# A nanobody interface on a bacterial nucleotidyltransferase domain

## The target and its site

The target is a polymerase beta nucleotidyltransferase domain-containing protein from Desulfobacteraceae bacterium IS3, and the sequence used here may be a single domain of it. The binder is a nanobody (VHH) of 113 residues.

Target sequence: MEKNRISFLSIEYERKYLDMIRCMTLRIFQGHDCTIFLFGSRAEGKFQRGSDYDIGVSGLDEPTFFRLKARLSDEVEESLIPYKADVVNFDKVSEDFKNIALRNTVLWKRN

Starting nanobody: EVQLVESGGGVVQPGGSLRLSCVASRIISSSEMMAWYRQTPGNQRDWLATIIGDRRLYYADSVKGRFTVSRDNAKNTVYLQMNSLRPEDTALYYCRDEAYDYWGQGTLVTVSS

Folding the sequences together gives this model.
């Protein structure tokens, strides 16, 4: 009972911030033809307190990518969210890295 | 612009260890994703390891369990700890800022008996 109650409260707590970060991301990247997905430990369904969010983006030119990444980083930092969102340009990473990172993803936006 | 300088290469015997450093000369806080690659003569650069943020670590299967990537943002430095070195690890080792596609000049590691 005690272990399951603590685990449930932890899952609900983490879901709240996931939803907040997803909504911020979708709003900031709104109007751009790009694909956005969650990857890393959060996408694998592994609960880990203190883990930051790894967000993958593809389909943007570099100047636009950096501008929107910076806006998201600033908004997350100014919010009550206790985690960082690391935004990665999947058009610029190696194929070997992609093969590992893309094994488990959660699609947030399709171009 | 960021300049990356690798160091720590040298000659070691099989089974030995080395720690490589990659120091960014100017702007580091913008470098969220740093990686290590290596290259042997006549071959493409092979990806080895990536660090995203402070602790999100990814490794190529060929080095997983033997190599560890880490960073110290206060010193603008990324490290590659290489253990249980093998002759096939002999290569020129590069660090790369994946976001801006900046590369260092490389540091040579030779593993020979």
């Amino acid at each position: 009972m005690e272990k399951n109650r603590i685990s449930f409260l932890s899952i609900e707590y983490e879901r709240k911030y996931l939803d907040m970060i997803r909504c911020m991301t979708l709003r900031i990247f709104q109007g751009h033809d790009c694909t956005i997905f969650l990857f890393g430990s959060r996408a694998e369904g592994k609960f880990q307190r203190g883990s930051d969010y790894d967000i993958g983006v593809s389909g943007l030119d570099e100047p636009t990518f950096f501008r929107l990444k910076a806006r998201l980083s600033d908004e997350v930092e100014e919010s009550l969210i206790p985690y960082k969102a690391d935004v990665v340009n999947f058009d610029k990473v190696s194929e070997d890295f992609k093969n590992i990172a893309l094994r488990n993803t959660v699609l947030w936006k399709r171009n | 612009e960021v300049q990356l300088v690798e160091s720590g290469g040298g000659v070691v015997q099989p089974g030995g260890s080395l720690r490589l450093s990659c120091v960014a000369s100017r702007i580091i806080s913008s470098s969220e994703m740093m990686a290590w690659y290596r290259q042997t003569p006549g071959n493409q650069r092979d990806w080895l390891a990536t660090i995203i943020g402070d602790r999100r670590l990814y490794y190529a299967d060929s080095v997983k369990g033997r190599f560890t990537v880490s960073r110290d943002n206060a010193k603008n430095t990324v490290y590659l700890q290489m253990n249980s070195l093998r002759p096939e690890d002999t290569a020129l080792y590069y660090c790369r800022d994946e976001a801006y596609d900046y590369w260092g000049q490389g540091t040579l590691v030779t593993v020979s008996s």

Both chains are numbered sequentially, without an antibody numbering scheme. The site on the target spans helices, strands and loops. Its hydrophobic residues include Phe39, Phe66, Val88, Val93 and Phe97, while its charged residues include Asp52, Asp54, Asp86, Lys84 and Lys92. All structures and outcomes here are computed rather than measured, with binding judged from predicted interfaces.

Each mutant is made from, and compared with, the best design so far, called the template. The first template is the starting nanobody, which the model cannot place reliably on the target.

## The three binding loops

The first mutant, E32D, shortens an acidic side chain in CDR1, where the binder's Glu32 has no assignable partner. The modelled interface deteriorates. The binder's placement remains uncertain, so contacts cannot explain the result.

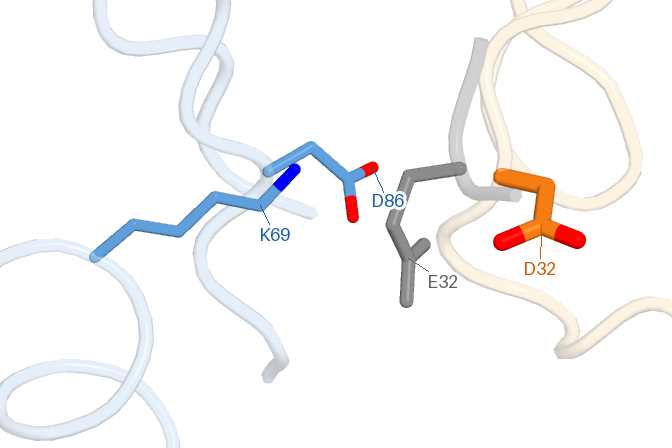
E32D near target Lys69 and Asp86, with the old side chain in gray, the new one in orange and target residues in blue. Dashes in these pictures mark polar contacts in a single prediction; the discussion ignores those that don't recur across predictions.

In CDR2, Y58I exchanges an aromatic ring, also without established contacts, for a branched aliphatic group. This replacement is predicted to be harmful. No dependable complex emerges, and Tyr58 is kept.

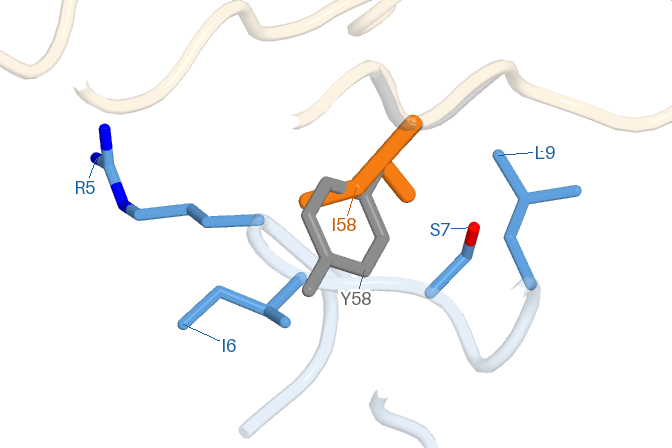
Y58I with target Arg5, Ile6, Ser7 and Leu9, the old binder superimposed on the new pose.

A99I adds hydrophobic bulk to CDR3 at an alanine whose target neighbours are unknown. By the model, the mutant is less likely to bind. Its orientation is too uncertain to suggest a cause.

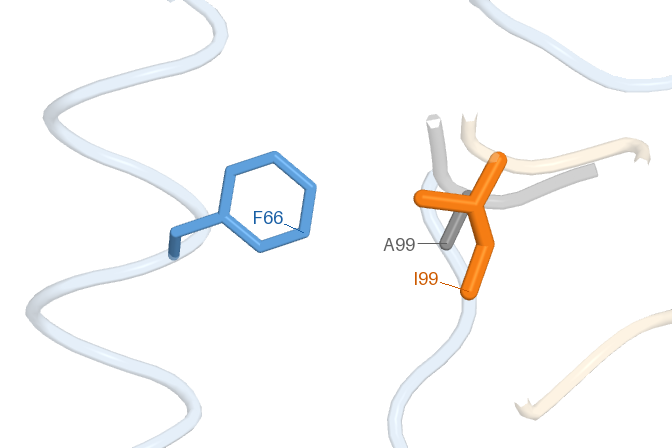
A99I shown with target Phe66.

R55W puts a large aromatic group in place of a CDR2 arginine that has no defined partner. The calculation disfavors it. With the docking unresolved, the lost charge and the added bulk cannot be told apart as causes.

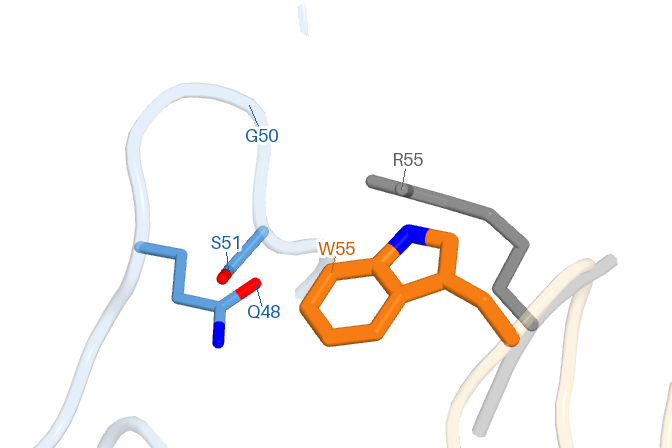
R55W shown with target Gln48, Gly50 and Ser51.

## CDR3, alone and with CDR2

Y100F removes only the hydroxyl of the binder's Tyr100, whose contacts are likewise undetermined. The replacement is predicted to destabilize the complex, and no reliable structure is available to show why.

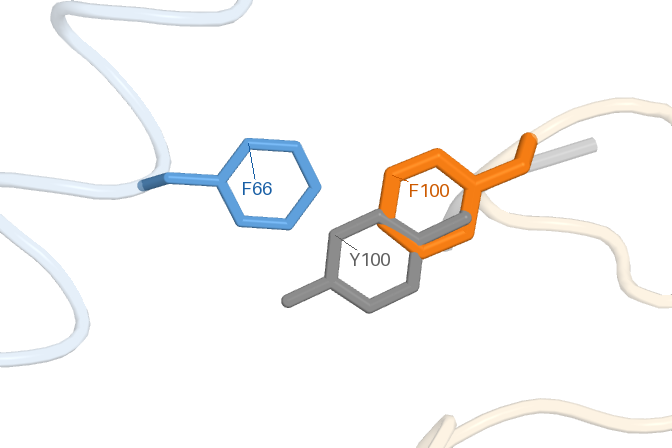
Y100F shown with target Phe66.

Y58I/R96Y combines the isoleucine in CDR2 with a tyrosine in place of a CDR3 arginine, neither original residue having known target contacts. The modelled interface deteriorates, and the binder still has no settled position. Since Y58I is disfavored alone, the pair says little about R96Y.

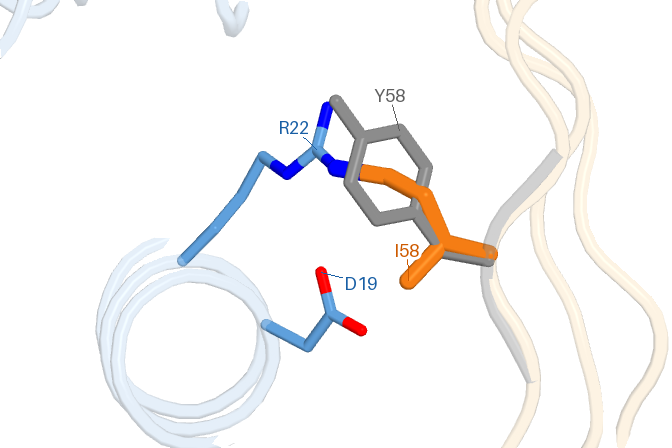
Y58I from Y58I/R96Y with target Asp19 and Arg22, the old binder superimposed on the new pose.

E98D/A99Q changes adjacent CDR3 residues without established partners, shortening an acid and replacing a methyl group with a longer, amide-bearing side chain. The modelled interface improves greatly, and this mutant becomes the template. The binder's Gln99 lies against target Val88 and Asn89 and forms a hydrogen bond to the Asn89 backbone, while its Asp98 only grazes target Lys92, Val93 and Ser94.

A hydrogen bond to the backbone plausibly fixes the loop against this strand, something the side chains of alanine and isoleucine cannot do. Neither replacement is tested alone, however, so the gain belongs to the pair.

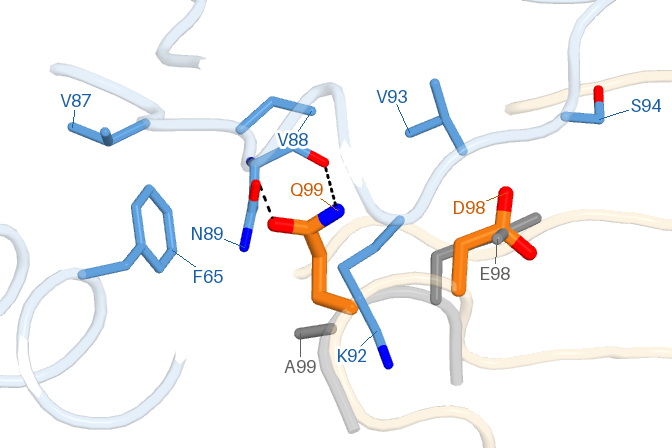
E98D/A99Q with target Phe65, Val87, Val88, Asn89, Lys92, Val93 and Ser94.

## CDR1, CDR2 and the acidic patch

S31F/R56F introduces phenylalanine into both CDR1 and CDR2. In the template, Ser31 has no persistent contact with the target, whereas Arg56 rests against target Asp52 and Asp54 and forms salt bridges with these and Asp86. The mutant is far less likely to bind, by the model, and can no longer be placed reliably. A phenyl ring cannot compensate the charge of clustered carboxylates, which is a likely cause, although S31F may contribute.

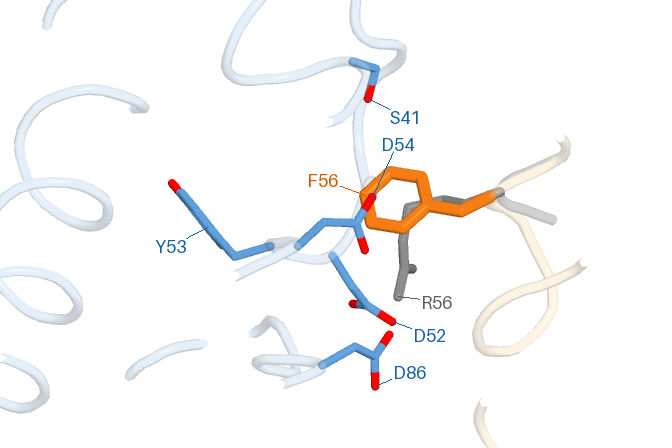
R56F from S31F/R56F, overlaid on the template's pose, with target Ser41, Asp52, Tyr53, Asp54 and Asp86.

S31L/Y58L places leucine at the same CDR1 position and at the binder's Tyr58, which contacts target Phe39, Phe97 and Ala101 and hydrogen-bonds to Asp54. The pair is predicted to be very harmful, leaving no well-defined complex. Leucine is hydrophobic but lacks the flat ring and hydroxyl that seem to suit this boundary between aromatic and acidic surfaces. Its effect cannot be separated from that of S31L.

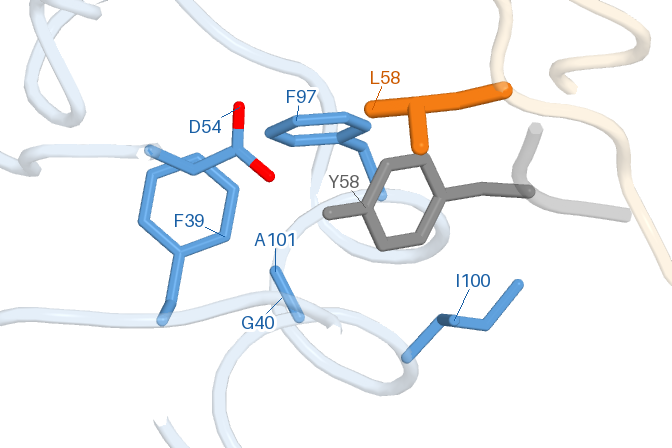
Y58L from S31L/Y58L with target Phe39, Gly40, Asp54, Phe97, Ile100 and Ala101.

R56T changes only the arginine that pairs with the target's aspartates, substituting a small polar residue. The calculation strongly disfavors it, and the binder's placement becomes uncertain. This result isolates position 56 and suggests that polarity is insufficient without the charge or reach of arginine.

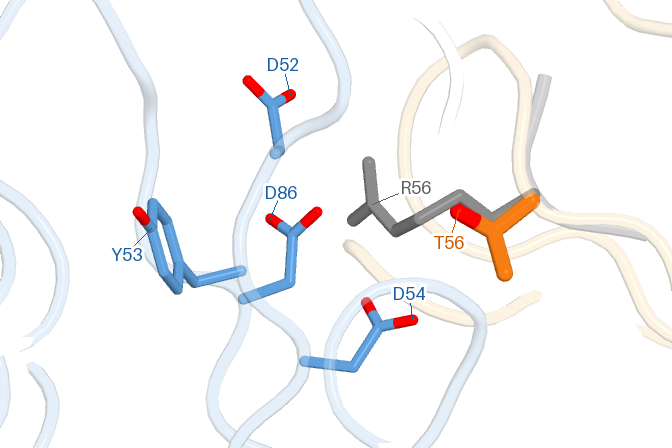
R56T overlaid on the template's pose, with target Asp52, Tyr53, Asp54 and Asp86.

R56S replaces the same salt-bridging arginine with serine, which lacks the branching of threonine. The modelled interface deteriorates sharply, again with no dependable docking. Branching is therefore unlikely to explain the threonine result. Phenylalanine, threonine and serine all remove a long, positively charged side chain from an acidic patch, and the template retains Arg56.

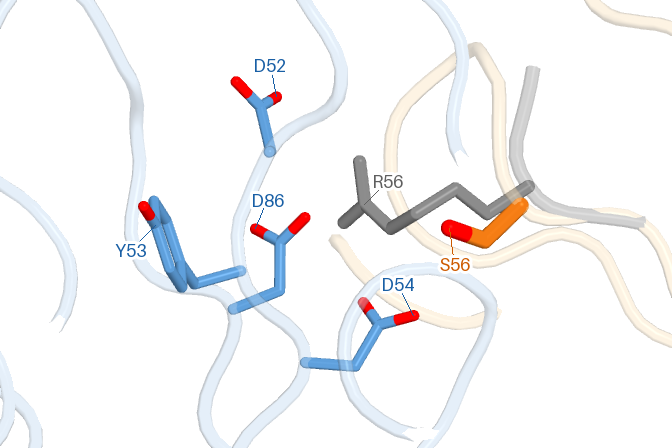
R56S overlaid on the template's pose, with target Asp52, Tyr53, Asp54 and Asp86.

## The surfaces around target Phe66 and Phe97

Y100R substitutes a flexible cation for the CDR3 tyrosine that lies against target Phe66. The replacement is predicted to stabilize the complex and joins E98D/A99Q in the template. The binder's Arg100 contacts the same phenylalanine, so no new partner accounts for the gain. Arginine can lay its positive charge over an aromatic face, and such a cation–π interaction is one possible explanation. Neither tyrosine nor the phenylalanine tried in the starting nanobody offers that charge.

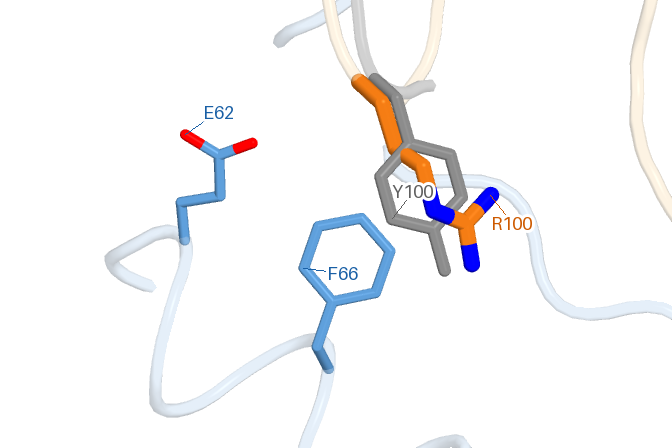
Y100R shown with target Glu62 and Phe66.

M33A truncates a CDR1 methionine that nestles against target Val88, Val93 and Phe97. The replacement is predicted to be harmless but brings no advantage, so Met33 stays. Ala33 makes only marginal contact with target Val88.

Elsewhere, the binder's Glu32 gains a salt bridge with target Lys69 but also comes against the like-charged Asp86. The binder's Ser30 loses its hydrogen bond to target Lys84, and its Arg56 loses packing against target Asp54. These changes may offset one another, or the methionine may contribute less than its contacts suggest.

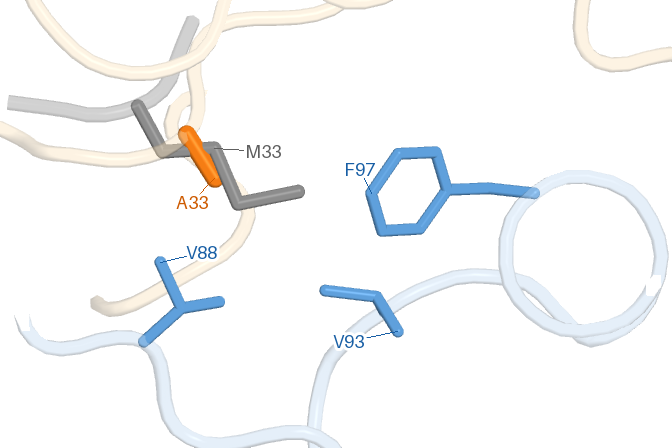
M33A shown with target Val88, Val93 and Phe97.

M33F/Y58L puts a ring in place of that methionine and removes the ring of the binder's Tyr58, which in this template touches target Phe39, Phe97 and Ala101. The mutant is predicted to destabilize the complex severely, and its position on the target is unresolved. Both mutants containing Y58L fare badly, which points toward a need for tyrosine. The inference is tentative, because Y58L never appears alone and a rigid Phe33 could also crowd the interface.

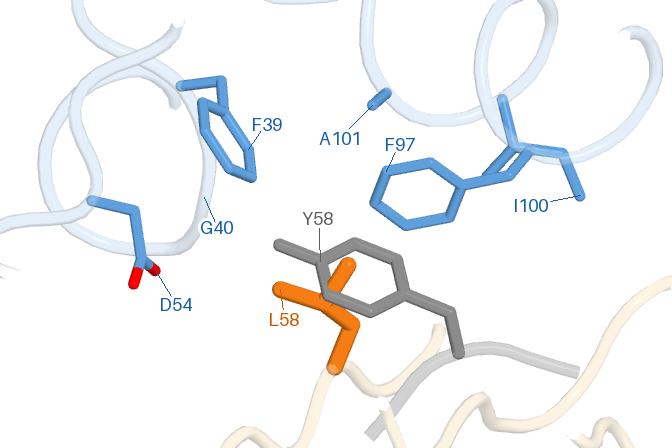
Y58L from M33F/Y58L with target Phe39, Gly40, Asp54, Phe97, Ile100 and Ala101.

## CDR3 near target Lys92, and CDR1

D101G removes a CDR3 carboxylate that just brushes target Lys92. By the model, the mutant is about as likely to bind as the template, which is kept. Gly101 makes no lasting target contact, the binder's Glu32 approaches the like charge of target Asp86, and its Ser30 loses the hydrogen bond to target Lys84. That bond also disappears without net cost in M33A, so it is probably a minor contributor.

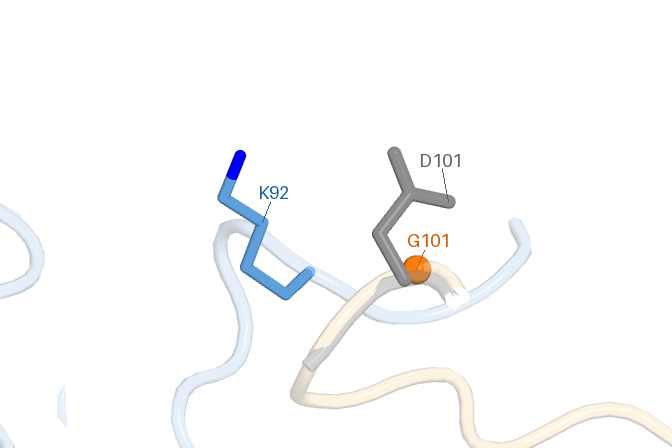
D101G shown with target Lys92.

S29D adds a negative charge in CDR1, at a serine with no consistent target contact. The calculation neither favors nor disfavors the change, and it is not carried forward. Asp29 also finds no steady partner, which probably explains the tolerance. The binder's Arg56 gains contact with target Gly40 and a salt bridge with target Glu44, without a net predicted benefit.

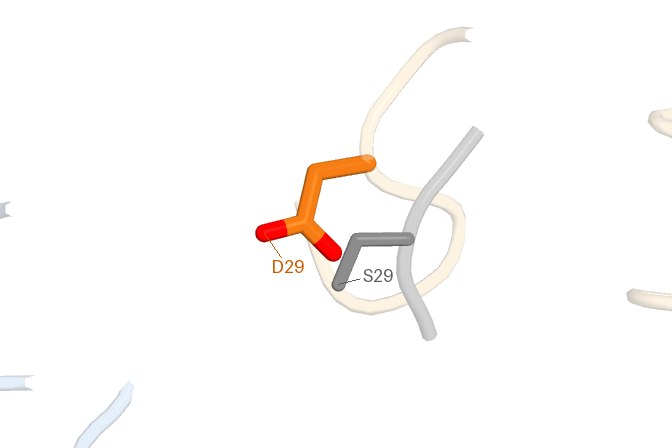
S29D, with no target residue near enough to be drawn.

## The interface as a whole

The best design carries E98D/A99Q/Y100R and is far more likely to bind than the starting nanobody, by the model. Its interface is predicted with moderate confidence.

Final nanobody: EVQLVESGGGVVQPGGSLRLSCVASRIISSSEMMAWYRQTPGNQRDWLATIIGDRRLYYADSVKGRFTVSRDNAKNTVYLQMNSLRPEDTALYYCRDDQRDYWGQGTLVTVSS

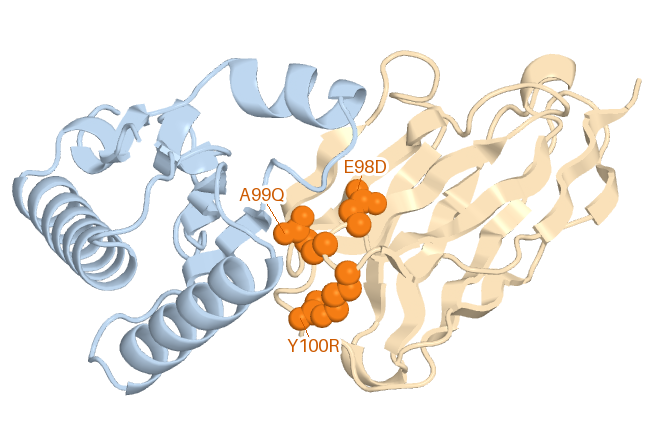
The whole final complex, with the target in pale blue, the binder in pale orange and the side chains of E98D/A99Q/Y100R as orange spheres.

The predictions favor a binder that matches the target's acidic patch while covering the hydrophobic surface beside it. The clearest preference is for a long, positively charged side chain at binder position 56, where arginine meets target Asp52, Asp54 and Asp86. Tyrosine appears to be preferred at position 58, against target Phe39, Phe97 and Ala101. In CDR3, the calculation favors Asp98 and Gln99 together, with the amide reaching the backbone of target Asn89, and arginine at position 100 against target Phe66.

Other modelled contacts come from binder residues that are never varied, so their importance is untested. Framework Trp47 covers target Ser94, Asp96, Phe97 and Ile100, and framework Tyr37 meets target Ser94. In CDR2, Thr50 touches target Phe97, and Ile52 lies against target Phe39, Asp86 and Val88.

Binder positions 29, 33 and 101 each tolerate one tested single replacement without predicted gain. The predictions argue most strongly against small polar residues at position 56, and against the combinations that put phenylalanine there or leucine at position 58. On weaker evidence from the starting nanobody, they also disfavor isoleucine at position 99 and tryptophan in place of Arg55, which in the final model hydrogen-bonds to the backbone of target Gly50. Overall, they favor a binder that offers positive charge to the target's aspartates, a ring to its neighbouring phenylalanines and a hydrogen-bonding partner to its strand backbone.